The target was a phosphomevalonate dehydratase small subunit-like domain-containing protein from a Thermoprotei archaeon.

Target sequence: MTLVFKARRVFGKDAEGVALISTPLSPLGDIDPESGVVKARDSPAYGERLAGRVLVMRYMKGSTVGTYVLYALGRRGAAPRAIVVERPDPVLVSGCVLGGITLAYGVEQGFFEVVRSGMRIRVSVSTQSVSILDF

Starting binder sequence: MDEDDFEIELEELENGKYLTVTQGNKRTDILLKLEEEEDEETLYKKVIIELDDKVIAESEIFIIKYDDGSFKEIEKIVLN

Folding the sequences together gives this model.
Amino acid sequence: MTLVFKARRVFGKDAEGVALISTPLSPLGDIDPESGVVKARDSPAYGERLAGRVLVMRYMKGSTVGTYVLYALGRRGAAPRAIVVERPDPVLVSGCVLGGITLAYGVEQGFFEVVRSGMRIRVSVSTQSVSILDF
Amino acid sequence: MDEDDFEIELEELENGKYLTVTQGNKRTDILLKLEEEEDEETLYKKVIIELDDKVIAESEIFIIKYDDGSFKEIEKIVLN
């Protein structure tokens, strides 16, 4: 069974990966820019590698430096395949564009209530949606 | 166009990228400057990112190339 949730916008390329659920992250301090490992001790994603994952958080926090961290992650191949947020900001958008990271924002509330780490997620540009895939 | 929607314009420059992100009537300008020097043994890159004319990051990257095709990378980063 596939659950489909509308997104207000999806930027980038179609992406698919295993969900990694996190509390809101500040890229500076909460993500190692070289390895892409989550360093936020209070996050369920602590110690996890972002590469190849679909990172799910309600929003991104932190300073404008977050744009650089996302760019650096992309350059090193350590970035998540996609980021899914409820609420975007210009720093997140800019970092995703420069880092080559697919971004979905304004995703329906039900997604954040249902999604769990380990689920397979598809982020679709053509349908402007985020889906939880059955196995 | 809704104020929650973002317009994105990306321009490739000779030595970098210029990105404009507009949310409603609020505009954010991002300039990525890239300097590169390369020879048979090394690659040097300098990356500067400016957000609304303010430098937010400077990075120097040194890559040493070995005969077997492997690389060693050293990066120095200054964040503002």
């Amino acid at each position: 069974m596939t659950l489909v949730f509308k997104a207000r916008r999806v930027f980038g390329k179609d992406a698919e990966g295993v969900a990694l659920i996190s509390t809101p992250l500040s890229p500076l301090g909460d993500i190692d820019p070289e390895s892409g490992v989550v360093k936020a001790r209070d996050s369920p994603a602590y110690g996890e590698r972002l590469a190849g994952r679909v990172l799910v958080m309600r929003y991104m926090k932190g300073s404008t430096v977050g744009t650089y961290v996302l760019y650096a992650l992309g350059r090193r191949g350590a970035a998540p395949r996609a980021i899914v947020v409820e609420r975007p900001d210009p720093v997140l958008v800019s970092g995703c564009v420069l880092g080559g990271i697919t971004l979905a924002y304004g995703v329906e509330q039900g997604f954040f209530e249902v999604v769990r780490s380990g689920m397979r997620i598809r982020v679709s540009v053509s349908t402007q949606s985020v889906s939880i895939l059955d196995f | 166009m809704d104020e929650d929607d973002f317009e994105i314009e990306l321009e490739e420059l000779e030595n970098g990228k210029y990105l404009t992100v507009t949310q409603g009537n609020k505009r954010t300008d991002i300039l990525l400057k890239l300097e590169e020097e390369e020879d048979e043994e090394t690659l040097y890159k300098k990356v500067i990112i400016e957000l609304d004319d303010k430098v937010i990051a400077e990075s120097e990257i040194f890559i040493i190339k070995y005969d077997d095709g492997s690389f060693k990378e050293i990066e120095k980063i200054v964040l503002n």

All structures and changes in binding described here were computed, and none was measured.

## Step 1: Ile30Met + Ile49Ala + Ile56Met

The Ile30Met + Ile49Ala + Ile56Met variant was predicted to bind far less strongly than the starting design, which remained the parent. These isoleucines had rested on the target's Ser94, its Tyr68 and Tyr71, and its Thr64, respectively. The variant could not be placed reliably on the target, and no single substitution could be blamed.

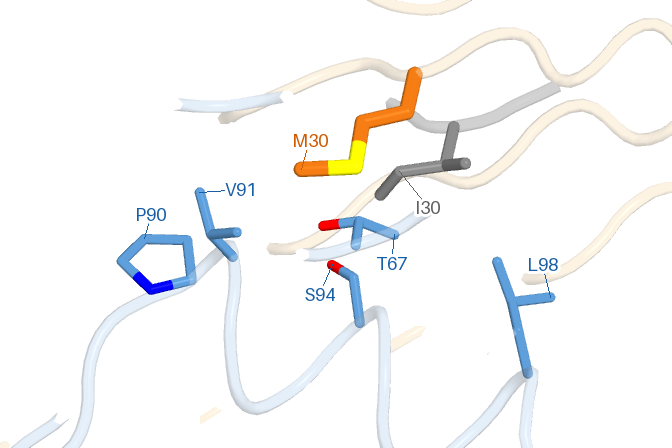
Ile30Met near target Thr67, Pro90, Ser94 and Leu98, with the old side chain gray, the new one orange and target residues blue. Each close-up shows one of several predicted models, with close polar atoms joined by dashes; the text counts only contacts that most of the models share.

## Step 2: Glu75Tyr

The modelled interaction of the Glu75Tyr variant lost strength against the parent. On the binder's sixth strand, Glu75 had formed salt bridges with target Arg75 and Arg76 and a hydrogen bond with target Tyr68. Tyrosine merely leaned on Arg76, while binder Lys45 ended up near the like-charged target Arg75. This basic patch seemed to prefer an acidic partner.

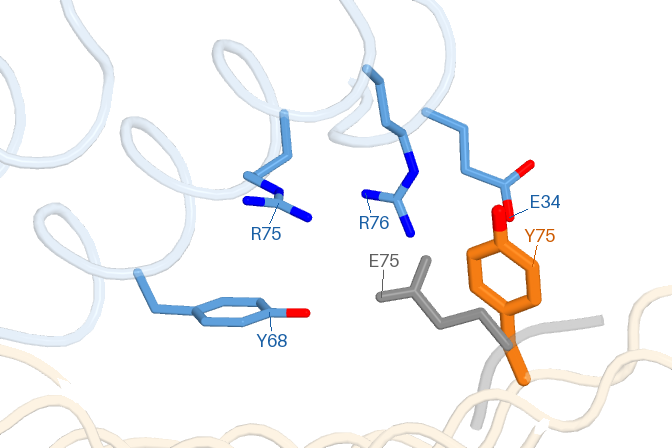
Glu75Tyr with target Glu34, Tyr68, Arg75 and Arg76.

## Step 3: Ile30Thr

With Ile30Thr, predicted binding held about level, and the parent was kept. Isoleucine on the third strand had lain against target Ser94, whereas threonine only grazed Ser94 and Leu98. Binder Leu32 and Ile56 also lost touch with target Leu98 and Thr64, respectively. Threonine shares isoleucine's branching at the beta carbon, which suits a strand and may explain the tolerance.

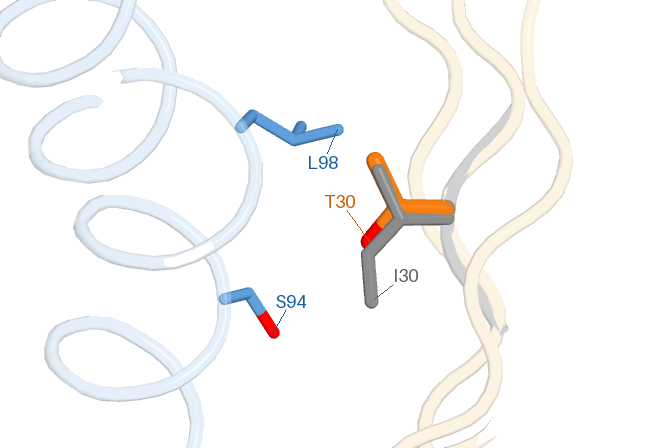
Ile30Thr beside target Ser94 and Leu98.

## Step 4: Ile49Val + Ile61Ala + Ile77Phe

The Ile49Val + Ile61Ala + Ile77Phe variant was expected to bind much more weakly than the parent. Val49 still reached target Tyr68 but no longer Tyr71, Ala61 gave up the contact with target Arg75, and Phe77 only brushed target Pro33 and Tyr68, where isoleucine had sat firmly on the latter. Thinner coverage of the tyrosine-bearing helix plausibly outweighed the gains, which included a hydrogen bond from binder Ser59 to Tyr68.

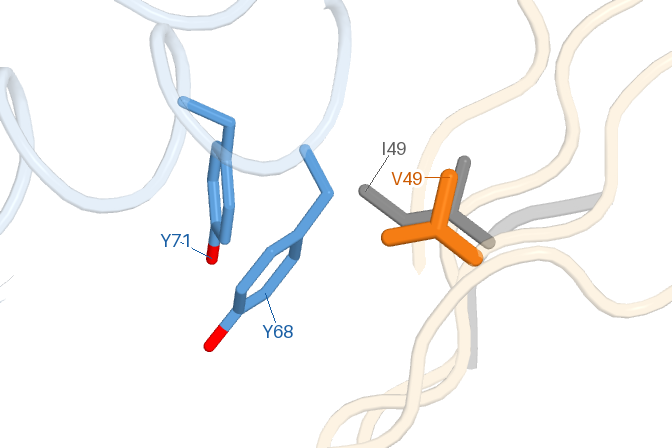
Ile49Val with target Tyr68 and Tyr71.

## Step 5: Glu73Ala

The computed interaction of the Glu73Ala variant roughly kept the strength of the parent, which stayed in place. Alanine removed a salt bridge to target Arg76, and nearby binder Glu75 lost its hydrogen bond to target Tyr68. Both looked dispensable, perhaps because Glu75 still paired with the target's arginines.

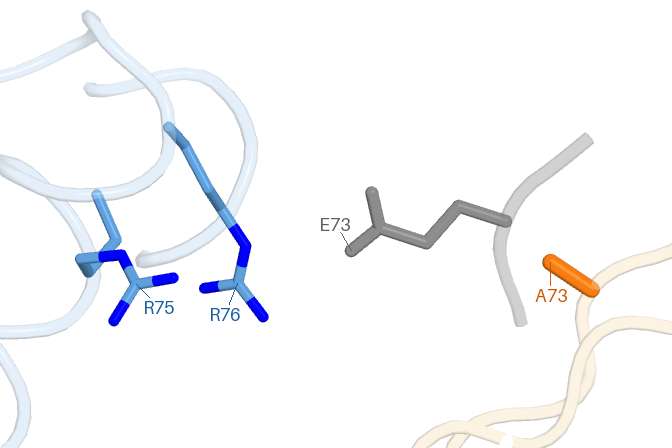
Glu73Ala near target Arg75 and Arg76.

## Step 6: Asp2Asn + Ser59His

Under Asp2Asn + Ser59His, predicted binding improved, and this variant became the parent. Ser59 on the fifth strand had simply touched target Tyr68; histidine both lay against it and hydrogen-bonded to it, as a polar ring can. In the N-terminal loop, Asn2 gave up aspartate's salt bridge to target Arg8. The histidine was the more obvious source of the gain, but neither substitution was tested alone.

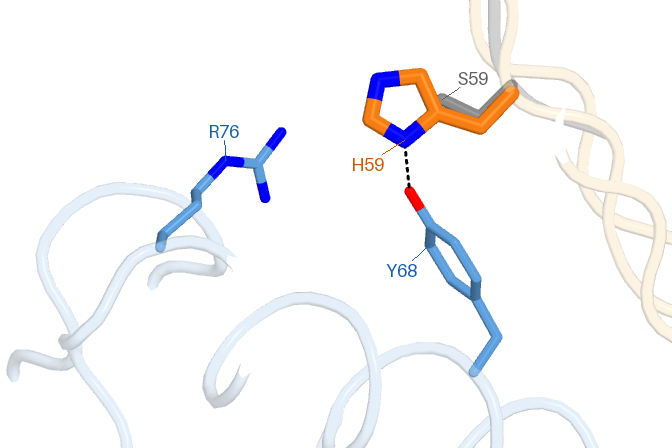
Ser59His with target Tyr68 and Arg76.

## Step 7: Ile8Phe

The Ile8Phe variant was predicted to bind less strongly than the new parent and was set aside. Ile8 on the first strand had met a hydrophobic patch made of target Phe11, Val93 and Val97. Phenylalanine retained Phe11 and Val97 but missed Val93, suggesting that its large, rigid ring fitted the space less comfortably.

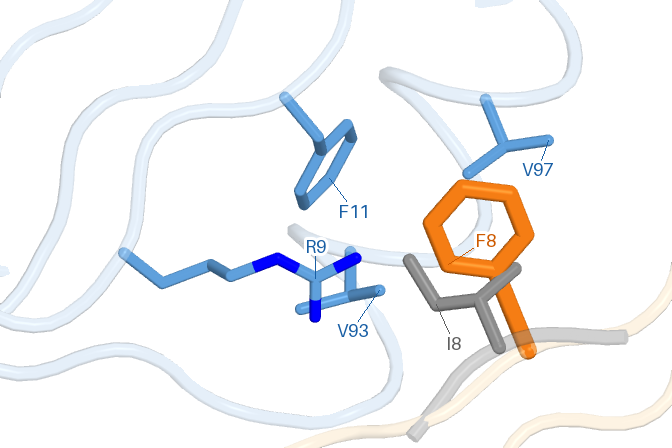
Ile8Phe among target Arg9, Phe11, Val93 and Val97.

## Step 8: Ile56Leu

The predicted interaction of the Ile56Leu variant was weaker than the parent's. Either isomer touched target Thr64, and the variant even added contacts from binder Asn2 to target Arg8 and from binder His59 to target Arg76. The contacts therefore did not explain the loss; isoleucine's stronger preference for strands was one possibility.

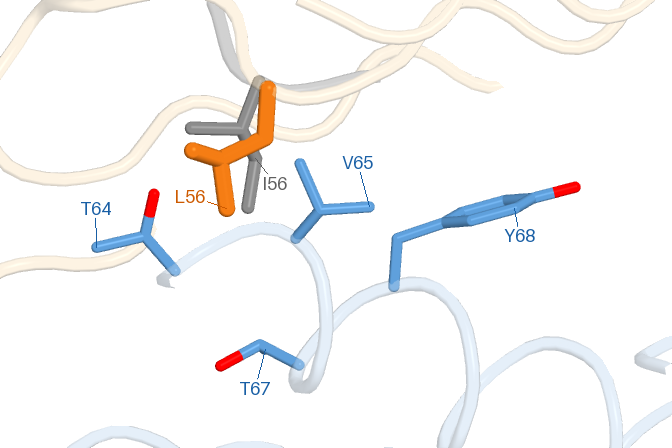
Ile56Leu near target Thr64, Val65, Thr67 and Tyr68.

## Step 9: Leu32Ile + Val47Ile

With Leu32Ile + Val47Ile, computed binding worsened, so the parent stood. Both positions, on adjacent strands, kept their contact with target Tyr71, while Ile32 also reached target Leu98 and Ile47 target Arg75. Touching more of the target did not help, and the contacts offered no reason why.

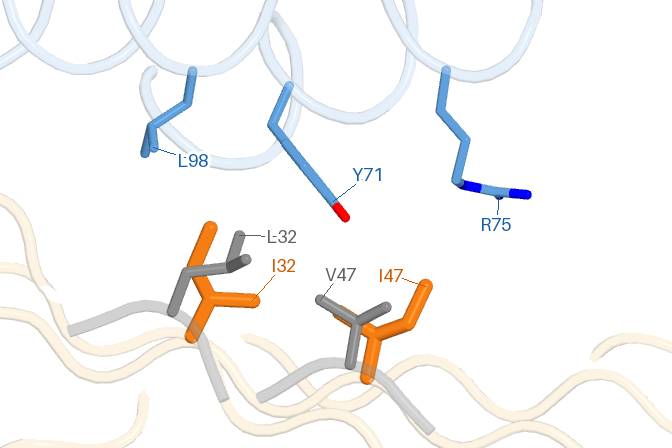
Leu32Ile + Val47Ile with target Tyr71, Arg75 and Leu98.

## Step 10: Ile30Asn

The Ile30Asn variant was expected to bind far less strongly than the parent. Isoleucine had sat against target Ser94, but with asparagine no dependable arrangement of the complex emerged. Since threonine had been tolerated earlier, polarity alone was an unlikely cause. Asparagine lacks beta branching, favors strands poorly and carries an amide that is costly to bury.

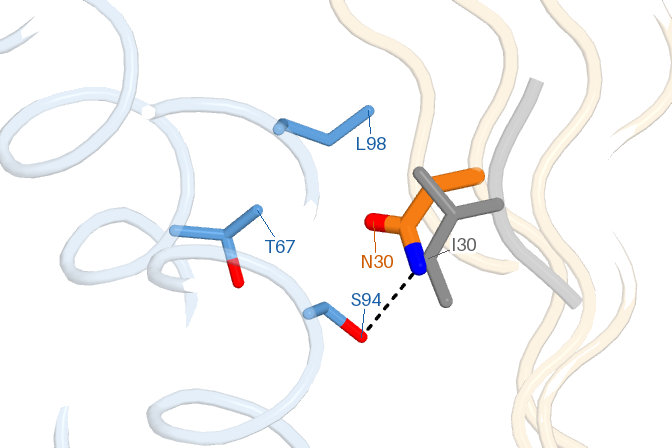
Ile30Asn near target Thr67, Ser94 and Leu98.

## Step 11: Ile8Leu + Leu19Trp + Ile56Met

The modelled interaction of the Ile8Leu + Leu19Trp + Ile56Met variant fell far below the parent's, and its placement was uncertain. Ile8 had covered target Phe11, Val93 and Val97, Leu19 had covered target Ser94, Val97 and Leu98, and Ile56 had met target Thr64. Tryptophan may have been too large for leucine's place against the helix, though the other substitutions could equally have contributed.

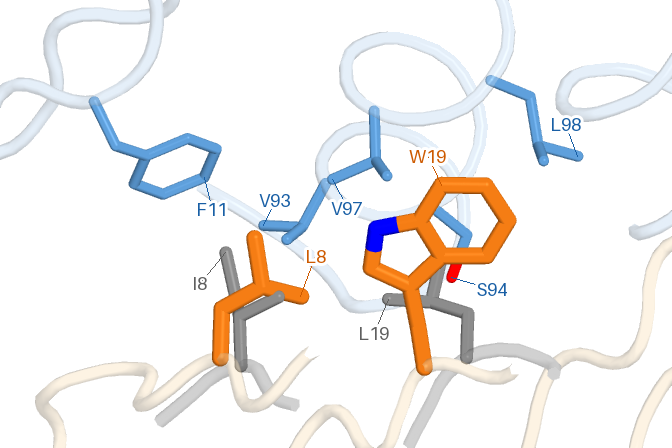
Ile8Leu + Leu19Trp with target Phe11, Val93, Ser94, Val97 and Leu98.

## Step 12: Asp4Ser + Val21Leu + Ala57Asp

For Asp4Ser + Val21Leu + Ala57Asp, predicted binding dropped sharply against the parent, with no trustworthy model of the complex. Asp4 had made no lasting contact, but Val21 had nestled against target Val93 and Ser94, and Ala57 against target Tyr68. A longer side chain at 21 or a charge pressed against the tyrosine ring could each have been disruptive.

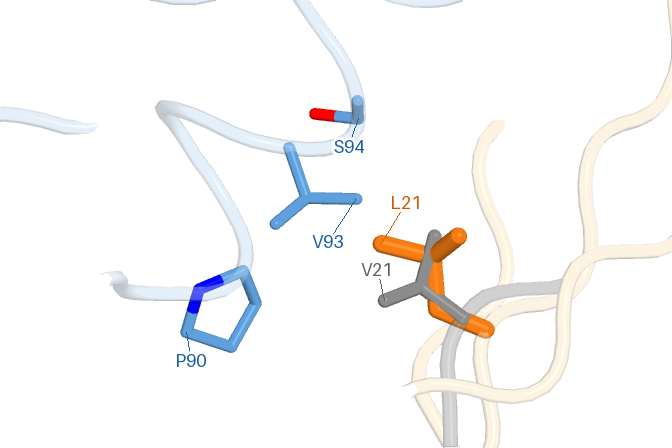
Val21Leu beside target Pro90, Val93 and Ser94.

## Step 13: Gln23Ile + Ala57Phe + His59Val

The Gln23Ile + Ala57Phe + His59Val variant was expected to bind much less strongly than the parent and could not be positioned with any certainty. Gln23 had had no regular partner, whereas Ala57 and His59 had both engaged target Tyr68. Phenylalanine might have crowded that ring, and valine could not supply histidine's hydrogen bond, but their effects were not separable.

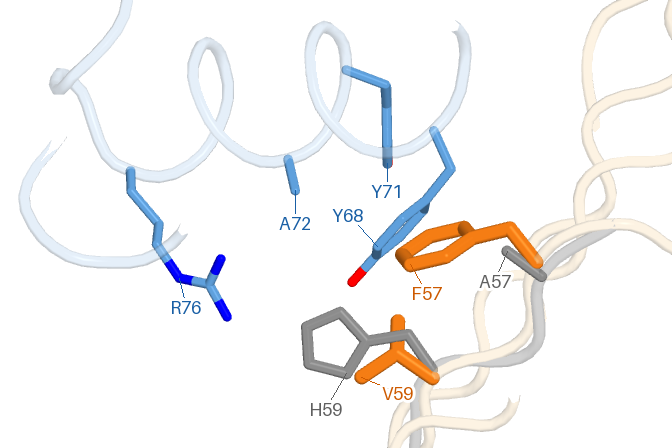
Ala57Phe + His59Val, laid onto the parent's pose, with target Tyr68, Tyr71, Ala72 and Arg76.

## Step 14: Ile8Met

The computed interaction of the Ile8Met variant was about as strong as that of the parent, which was retained. Methionine reached target Phe11, Val93 and Val97 just as isoleucine had. Its flexible chain presumably adapted to the patch more readily than phenylalanine's ring.

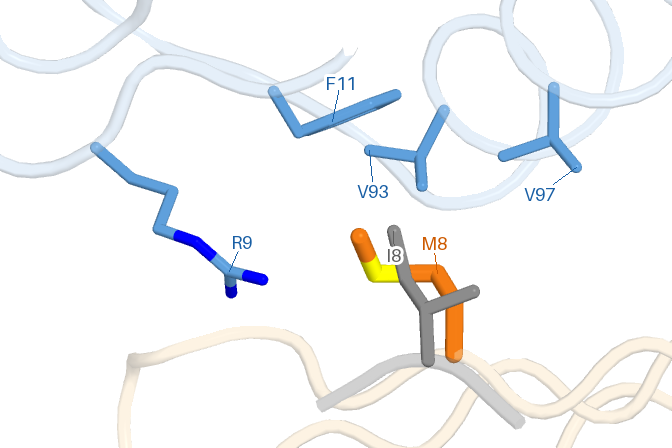
Ile8Met among target Arg9, Phe11, Val93 and Val97.

## Step 15: Ile30Val

With Ile30Val, predicted binding improved, and the variant became the parent. Valine made only light contact with target Ser94 and Leu98, where isoleucine had pressed on Ser94, and binder Leu51 gained a contact with target Thr67. A smaller side chain that was still beta-branched and nonpolar may have let the sheet settle better. That reading also fitted threonine, similar in shape but more polar, merely breaking even.

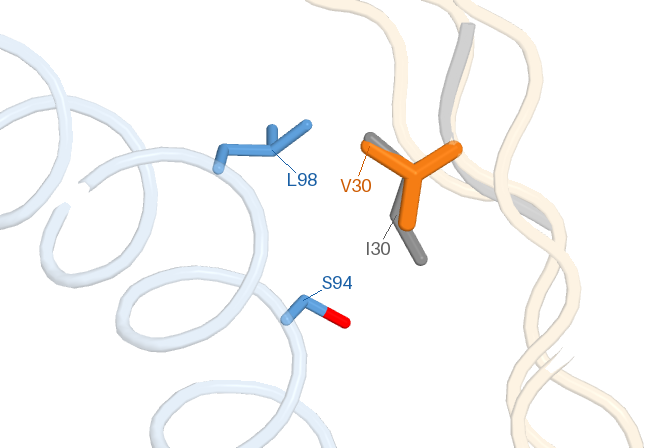
Ile30Val beside target Ser94 and Leu98.

## Step 16: Asn2Arg + Glu7Trp + Ile49Met

The Asn2Arg + Glu7Trp + Ile49Met variant was predicted to bind more strongly than the parent and replaced it. Met49 kept target Tyr68 and Tyr71 and extended to Thr67. Trp7 skimmed target Arg9, which glutamate had not engaged, and Arg2 lay against target Arg8 despite their like charges, losing a hydrogen bond that asparagine had made in the parent.

Elsewhere, binder Val30 settled on target Leu98 and binder His59 hydrogen-bonded to target Arg75, while binder Ile8, Leu51 and Ile77 lost target Val93, Thr67 and Tyr68, respectively. Methionine's longer reach was an appealing explanation, but it was not isolated.

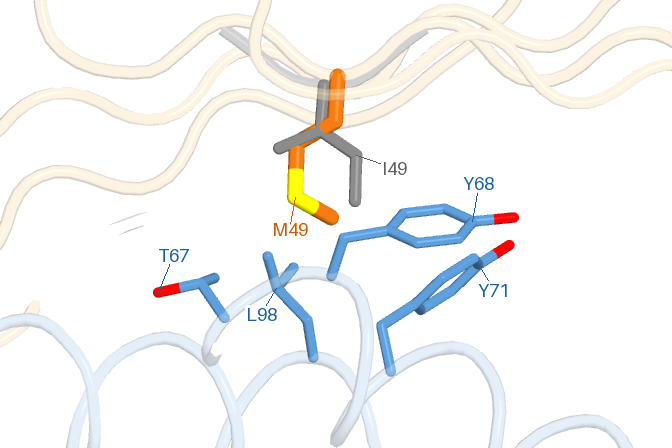
Ile49Met with target Thr67, Tyr68, Tyr71 and Leu98.

## Step 17: Ile8His

The modelled interaction of the Ile8His variant roughly matched that of the parent, which was kept. Isoleucine by now touched only target Phe11 and Val97, and histidine preserved both, while binder Asp5 picked up target Arg9. In this background the position apparently accepted a smaller, more polar ring than phenylalanine's.

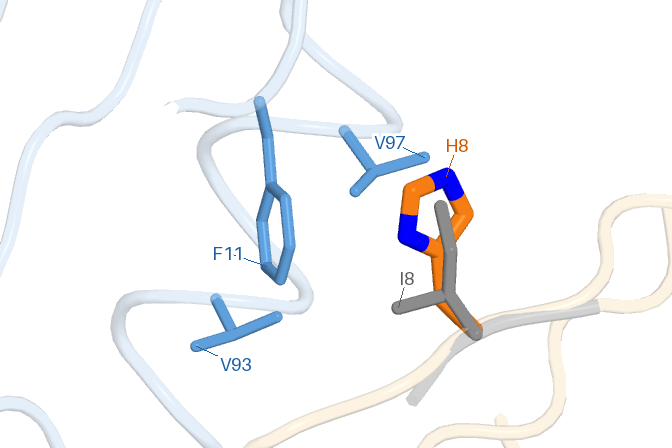
Ile8His with target Phe11, Val93 and Val97.

## Step 18: Phe6Trp + His59Phe + Leu79Phe

Under Phe6Trp + His59Phe + Leu79Phe, predicted binding worsened greatly, and the parent stood. Phe6 had been surrounded by target Phe11, Pro88, Asp89, Pro90, Val93 and Tyr105, with backbone hydrogen bonds to Arg9 and Tyr105. Tryptophan kept only Pro88 and Tyr105, as though too large for the pocket. Phe59 spread over target Thr67, Tyr68 and Tyr71 but lost histidine's hydrogen bonds, and Phe79 held target Val65 without Tyr68. Any of these losses could have mattered.

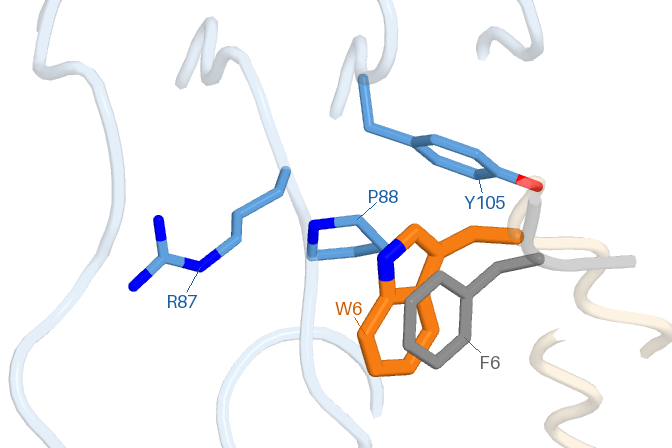
Phe6Trp, with the old binder laid onto the new pose, beside target Arg87, Pro88 and Tyr105.

## What the predictions favored

The best design came from step 16 and carried Asp2Arg + Glu7Trp + Ile30Val + Ile49Met + Ser59His relative to the start. It was predicted to bind far more strongly than the starting design, with a confidently modelled interface.

Final binder sequence: MREDDFWIELEELENGKYLTVTQGNKRTDVLLKLEEEEDEETLYKKVIMELDDKVIAEHEIFIIKYDDGSFKEIEKIVLN

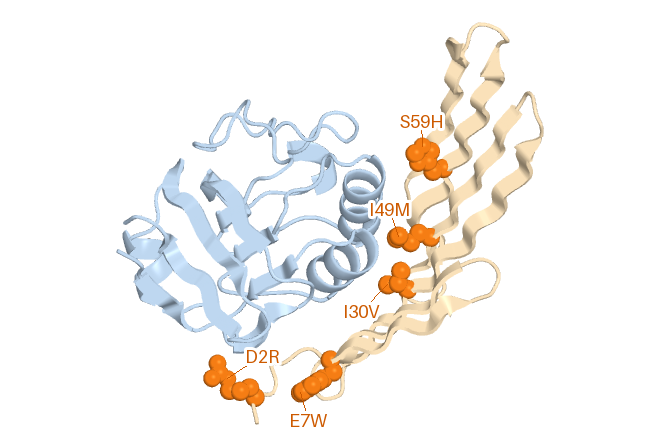
The whole final complex, with the target pale blue, the binder pale orange and side chains that differ from the start as orange spheres.

The predictions favored a largely nonpolar sheet laid across the target's helices. At one end, binder Phe6 filled the pocket between target Phe11, Pro90 and Tyr105. Binder Leu19 and Val21 covered the helix from target Val93 to Leu98, and position 30 did best with a small, nonpolar, beta-branched side chain. Position 8 was more forgiving, accepting isoleucine, methionine or histidine.

Around target Tyr68 and Tyr71, the favored binder had a long, flexible methionine at 49, a small alanine at 57, a hydrogen-bonding histidine at 59 and leucines at 32 and 79, although the evidence for these came from combined substitutions. Isoleucine suited binder position 56 against target Thr64, and glutamate suited position 75 opposite target Arg76, while the neighboring Glu73 was expendable.

The predictions disfavored asparagine at binder position 30, phenylalanine at 8, leucine at 56 and tyrosine at 75. Combinations that put larger aromatics at 6, 19, 57, 77 or 79, or shortened the side chain at 49, also fared badly. Fit appeared to matter more to this target than added bulk or extra contacts.